Edits to a nanobody against a nucleotidyltransferase family protein

The target was a nucleotidyltransferase family protein from an unclassified Oleiphilus, possibly a single domain of it.

Target sequence: MPVRPTFKGQPFGLSPDYVQVIAGIVYAVPSVEKAVIFGSRVKGNFHKGSDVDIALYGDLDYSTVSHIQYQLNEETKIPLFFDVVAYSLLENDALKEHIDRVGQLVPGQNS

Starting nanobody, numbered sequentially along the chain: DVQLQASGGGSVQAGGSLRLSCVASQNISRFDFLGWYRQVPGSQRERVALIFGDLSDYAGSVEGRFTISRDNAKNSIYLQMNNLKPEDSAVYYCRAADDDSYWGQGTQVTVSS

Here is the predicted structure of the unmutated complex.
């Protein structure tokens, strides 16, 4: 498993149940090749209520990304804000390089 | 603790322009990520623009109409919104992030047909 920061003994400060729900939503979309968490939750000085920044790799359009984000924010019991980006739709090379460097894999279901 | 104060919202006719401002209580050069988001009641908060490093990125629905910028000397983040449409009506929030994420309180934009 990739090394990732923890908060109170949990990866990203997220319970295994939350990680499983996230994985179930993002990997249900066939065009998602992988999903990574980046931002404060991978830097080790986040707090329990910190936003969850997710990057999706794959050939995605804006409507698919918006729907995935809607599911994460509105159709789960996870009381956090999810900000979802599609790597392929970013034109900001500095952000893409950052995501590539620091992003930590959301494991697939049954992984 | 970092505080962000958003302002510049208001009512405008379709086709009009507004400039949103967000003033930070600390030097904004410390932040890796600067962004503007919007939220319509009953919907999710969505990102419309970001700066990371020296580069900007935009949601497809606002590309070519909105411009994000910053002024380090004034500790300010701006969103210039041109050719506004009724679907741009929302509460707009600024965000600044480094190891933590900080949000402004929001400013209402209302675009009439």

All structures and binding changes described here were computational predictions, not experimental observations.

The first variant placed serine and lysine in place of Asp100 and Ser101 in the binder's CDR3, and was predicted to bind less tightly than the starting design, the initial reference. Ser101 had hydrogen-bonded to target Asp51, while Asp100 only grazed the loop around target His47. Lysine might have been expected to suit an aspartate, but no reliable pose emerged to show why the pair failed.

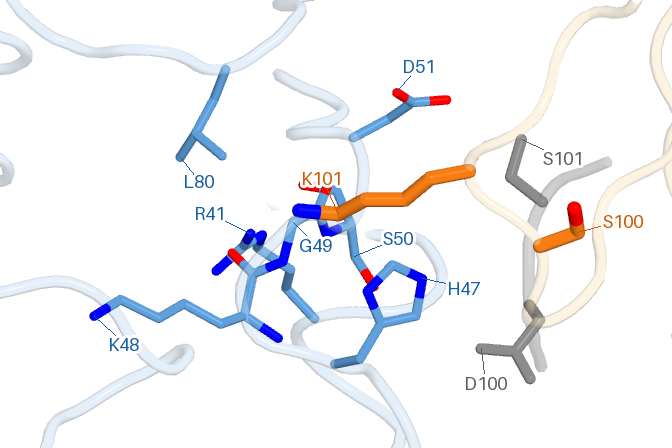
Serine at 100 and lysine at 101 overlaid on the reference pose near target His47, Ser50 and Asp51, with old side chains gray, new ones orange and target residues blue. The close-ups each come from a single predicted structure, whose polar contacts are dashed; a bond that most other predictions lack is treated as absent in the text.

With leucine in place of Phe52 and tryptophan in place of Tyr58, both in CDR2, predicted binding went down. Phe52 had packed against target Ala94, Leu95 and His98 and made a backbone hydrogen bond to Asn92; Tyr58 merely brushed target Tyr62. The variant could not be placed with confidence. Leucine may have covered the helical patch less well than an aromatic ring, although the bulky tryptophan could also have contributed.

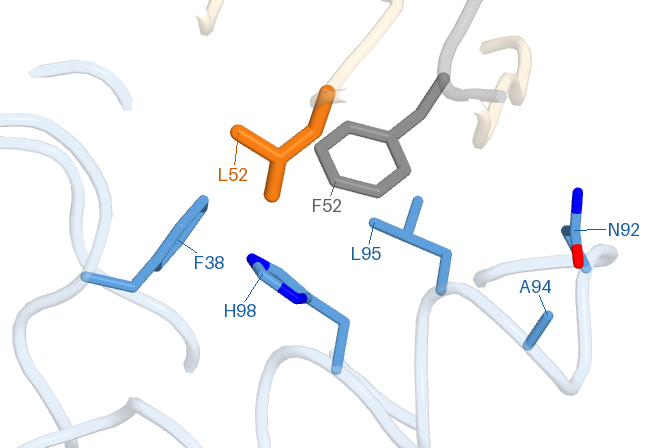
Leucine in place of Phe52, with target Asn92, Ala94, Leu95 and His98.

The next variant carried phenylalanine in place of Asp57 in CDR2 and methionine in place of Asp100. The computed verdict was an impaired binder, with no dependable pose. Asp57 had lain against target Leu90, Glu91 and Asn92, hydrogen-bonding to the backbone of the latter two. Phenylalanine cannot make such side-chain bonds, a plausible cost that could not be separated from the effect of methionine.

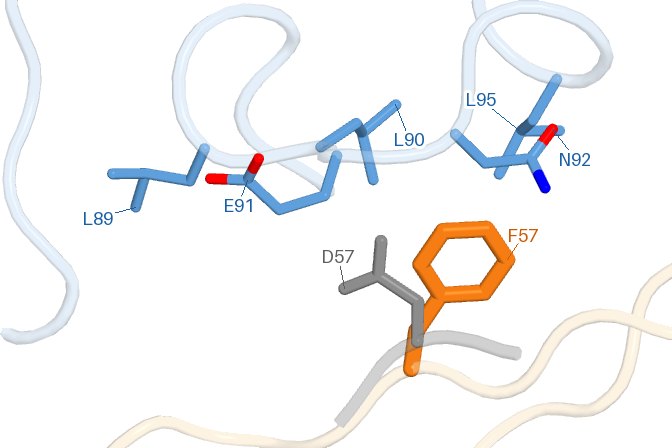
Phenylalanine in place of Asp57, with target Leu90, Glu91 and Asn92.

Introducing tyrosine in place of Phe33 in CDR1 and alanine in place of Ser56 in CDR2 increased the predicted affinity. Phe33 had made no steady contact, whereas tyrosine just reached target Asp83; position 56 only grazed target Asn92 before and after. The added hydroxyl may have suited the polar surroundings, but such faint contacts did not explain the gain or assign it to either edit. Both were carried forward in the new reference.

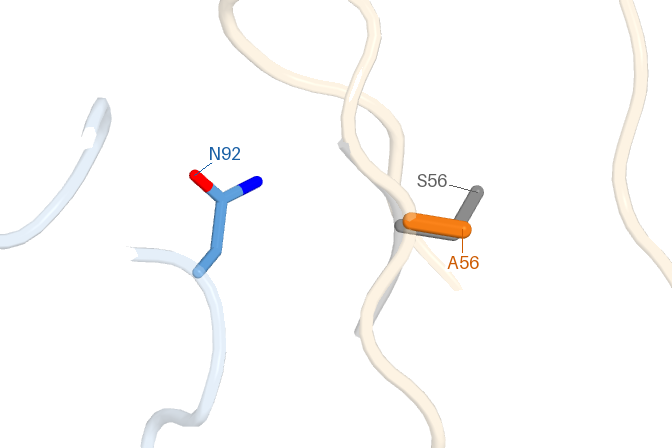
Alanine in place of Ser56, beside target Asn92.

Following the introduction of leucine in place of Phe52 and serine in place of Leu55 in CDR2, the binder was expected to bind far less tightly than the reference. Both original residues had hydrogen-bonded through their backbones to target Asn92. Such bonds can survive a side-chain change, so suspicion fell on the loss of Phe52's packing or on a change in loop shape. The model offered no credible pose to distinguish these possibilities.

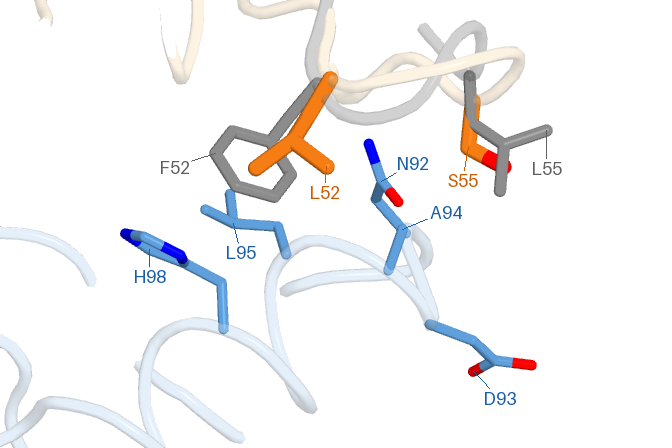
Leucine at 52 and serine at 55, with target Asn92, Ala94, Leu95 and His98.

When aspartate was put in place of Arg95 and tyrosine in place of Ser101, both in CDR3, predicted binding fell sharply and the pose became uncertain. Arg95 had formed salt bridges with target Asp51, Asp53 and Asp83. Reversing its charge probably turned attraction into repulsion, while the tyrosine may separately have disturbed the hydrogen bond from position 101 to target Asp51.

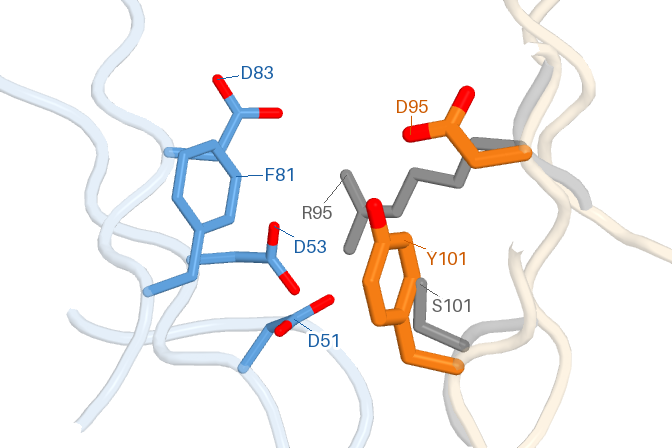
Aspartate at 95 and tyrosine at 101 overlaid on the reference pose, with target Asp51, Asp53, Phe81 and Asp83.

Valine in place of Arg95 was tested alone. The modelled verdict was a severely impaired binder that had no well-defined position on the target. Short and uncharged, valine could not reproduce the salt bridges to the target's aspartate cluster. This edit isolated the importance of Arg95 and suggested that removing the positive charge was damaging even without reversing it.

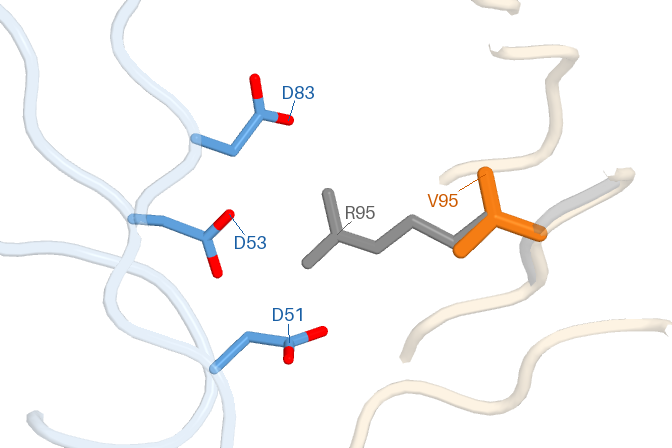
Valine in place of Arg95 overlaid on the reference pose, with target Asp51, Asp53 and Asp83.

Introducing methionine in place of Phe52 and histidine in place of Asp99 in CDR3 greatly decreased the predicted affinity. In the reference, Asp99 rested against target Asn45 and Phe52 against the helix bearing target Leu95. No trustworthy pose was obtained. Flexible methionine, like leucine, may have been a poor substitute for a flat ring, but Phe52 had again been changed together with another residue.

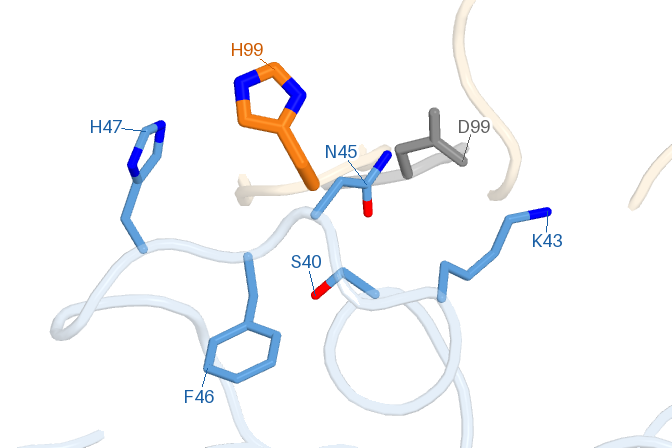
Histidine in place of Asp99, with target Lys43, Asn45 and His47.

With phenylalanine in place of Leu55 and arginine in place of Ala56, the binder was predicted to hold the target much less tightly. Leu55 had contributed a backbone hydrogen bond to target Asn92, which Ala56 only skimmed. Larger side chains might have crowded this close approach between loops, though the placement was too uncertain to confirm a clash.

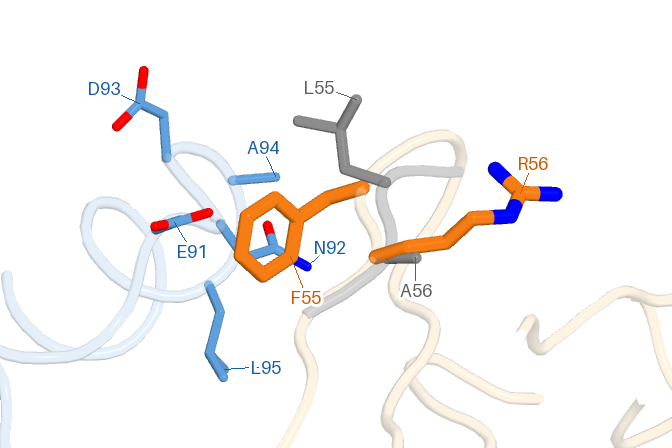
Phenylalanine at 55 and arginine at 56 overlaid on the reference pose, with the target segment from Glu91 to Leu95.

When tyrosine stood in place of Arg95 and leucine in place of Ser101, computed binding dropped steeply, and no convincing complex was found. Tyrosine offered no positive charge to the target's aspartates, and the leucine side chain could not hydrogen-bond to target Asp51. Given the valine result, the loss of arginine was probably enough to account for the decline.

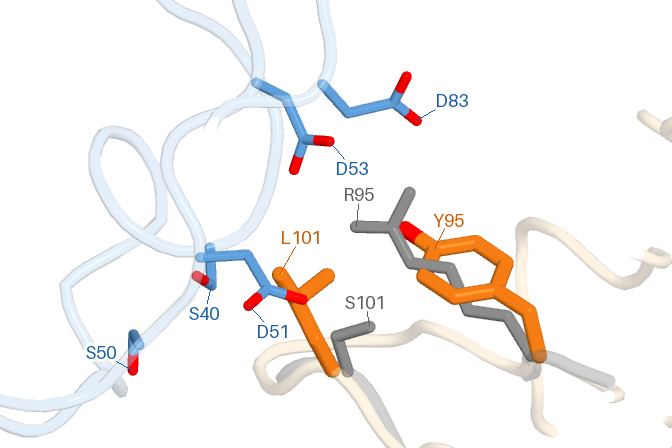
Tyrosine at 95 and leucine at 101 overlaid on the reference pose, with target Asp51, Asp53 and Asp83.

Another variant combined lysine in place of Arg95 with valine in place of Asp100. The predicted verdict was an impaired binder, though less so than with the other replacements of Arg95. Lysine kept the salt bridges to target Asp51, Asp53 and Asp83, and valine packed against target His47. Binder Arg47 gained a hydrogen bond to the backbone of target Val84, and binder Asp99 one to target Asn45, while binder Asp98 lost its backbone bond to target Lys43. Positive charge thus appeared to preserve the pose. The deficit might have reflected lysine's narrower hydrogen-bonding capacity, the valine, or both.

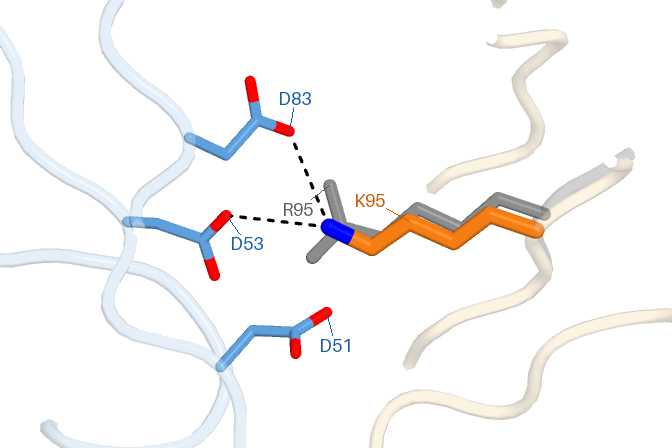
Lysine in place of Arg95, with target Asp51, Asp53 and Asp83.

Introducing histidine in place of Tyr33, with no other edit, greatly reduced the predicted affinity and left the pose unresolved. Tyr33 had made only marginal contact with target Asp83, too little to explain so large a loss. Since phenylalanine had also supported a pose, the larger, more hydrophobic ring may have helped to fill space or to shape the binder's loops.

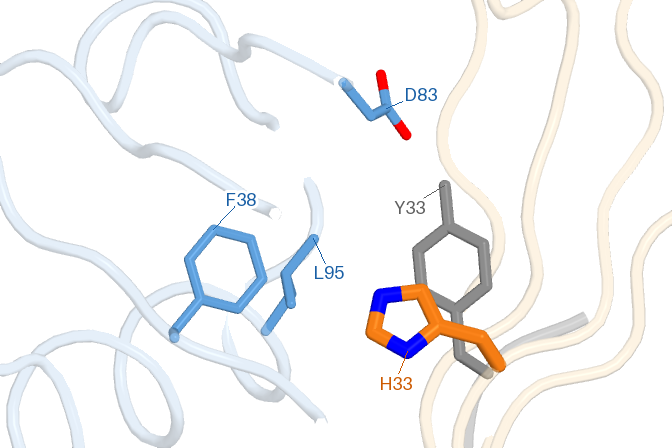
Histidine in place of Tyr33, with target Phe38, Asp83 and Leu95.

After glutamine was put in place of Asp98 and threonine in place of Asp100, both in CDR3, the binder was expected to bind less tightly. Asp98 had made a backbone hydrogen bond to target Lys43, and Asp100 lay lightly against the same target loop. Removing negative charge near a lysine may have been unfavorable, but without a reliable pose the cause remained open.

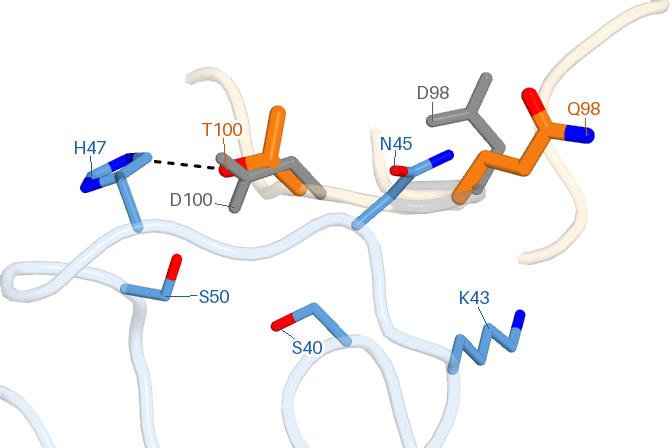
Glutamine at 98 and threonine at 100, with target Lys43, Asn45, His47 and Ser50.

With alanine in place of Leu55 and leucine in place of Asp100, predicted binding stayed about level. Alanine kept the backbone hydrogen bond to target Asn92 and packed against that residue. Leucine, much like the aspartate, made only glancing contact, here with target Ser40, Asn45 and Phe46. Neither original side chain seemed essential, unless opposing effects had cancelled. The edits were not retained.

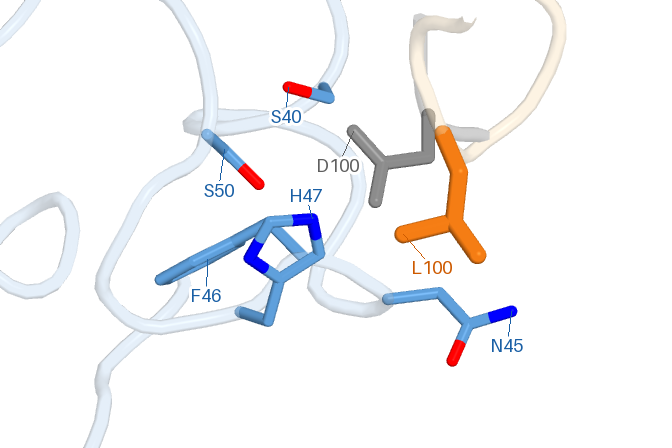
Leucine in place of Asp100, with target Ser40, Asn45, Phe46, His47 and Ser50.

A further variant had glycine in place of Leu55 and histidine in place of Ser101. The computed verdict was an improved binder. Glycine maintained the backbone bond to target Asn92 without any side chain. Histidine preserved the hydrogen bond to target Asp51 and added packing against Ser50 and Asp51, while binder Arg47 gained a bond to the backbone of target Val84. A ring able both to pack and to donate a hydrogen bond plausibly suited this site, although glycine's flexibility could also have helped. Both edits entered the reference.

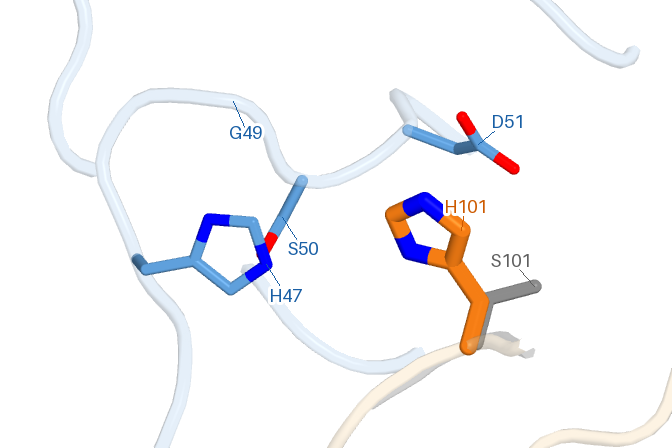
Histidine in place of Ser101, with target His47, Gly49, Ser50 and Asp51.

Introducing lysine in place of Gly53 in CDR2 raised the predicted affinity, and the edit was kept. Glycine had made no lasting contact, whereas lysine packed against target Ala94, presumably through its aliphatic stem. Elsewhere, binder Asp100 now packed against target His47 and hydrogen-bonded to target Ser50. The gain belonged to this single edit, but could have arisen from the local packing or from a slight reseating of the binder.

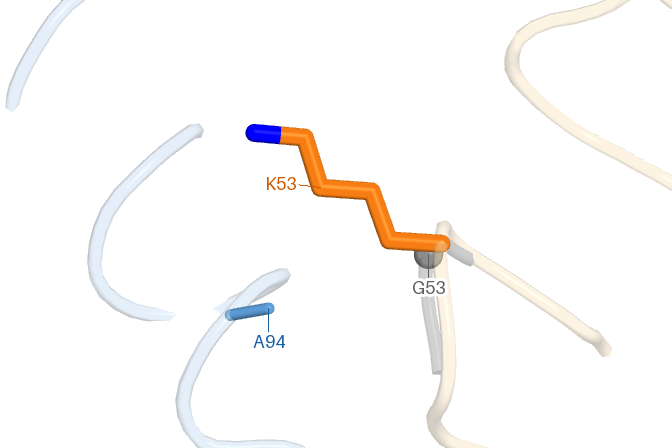
Lysine in place of Gly53, beside target Ala94.

This variant was the best overall. It differed from the start by Tyr33, Lys53, Gly55, Ala56 and His101 and was predicted to bind far better, with moderate confidence in its modelled interface.

Final sequence: DVQLQASGGGSVQAGGSLRLSCVASQNISRFDYLGWYRQVPGSQRERVALIFKDGADYAGSVEGRFTISRDNAKNSIYLQMNNLKPEDSAVYYCRAADDDHYWGQGTQVTVSS

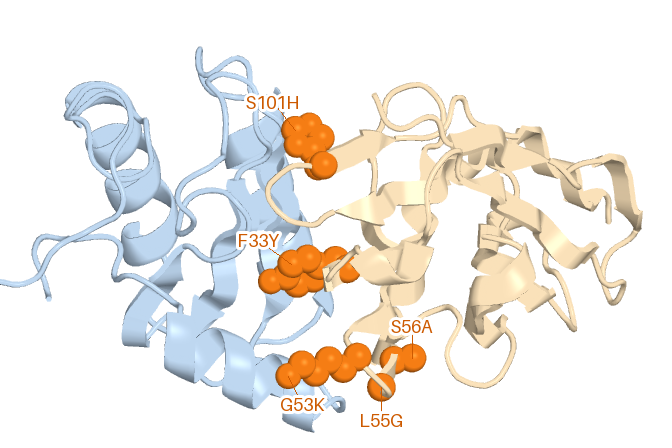
The final complex, with the target in pale blue, the binder in pale orange and the side chains that differ from the start as orange spheres.

Overall, the predictions favored a positive charge at binder position 95, best supplied by arginine, which in the final model paired with target Asp51 and Asp53. Beside it they favored histidine at 101, packing and hydrogen-bonding at target Asp51. They also favored aromatic rings at 52, against target Ala94, Leu95 and His98, and at 33, where tyrosine ultimately packed against target Phe38 and Gly39 and hydrogen-bonded to His98. Around the target's Asn92 loop, the preferred binder had lysine at 53, small residues at 55 and 56, and aspartate at 57. Binder Asp32 and Asp99 complemented target Lys43. The unedited framework supplied much of the remaining interface, with Tyr37, Arg45 and Trp103 against target Phe81, Arg47 paired with target Asp83, and Gln44 along the target helix bearing Gln69.

The predictions argued most directly against losing the positive charge at 95 or placing histidine at 33. With less certainty, because the edits came in pairs, they disfavored nonaromatic residues at 52, serine at 55, added bulk at 55 and 56, and replacement of the aspartates at 57, 98 and 99. Position 100 appeared to tolerate leucine, but no variant altered there was predicted to improve binding.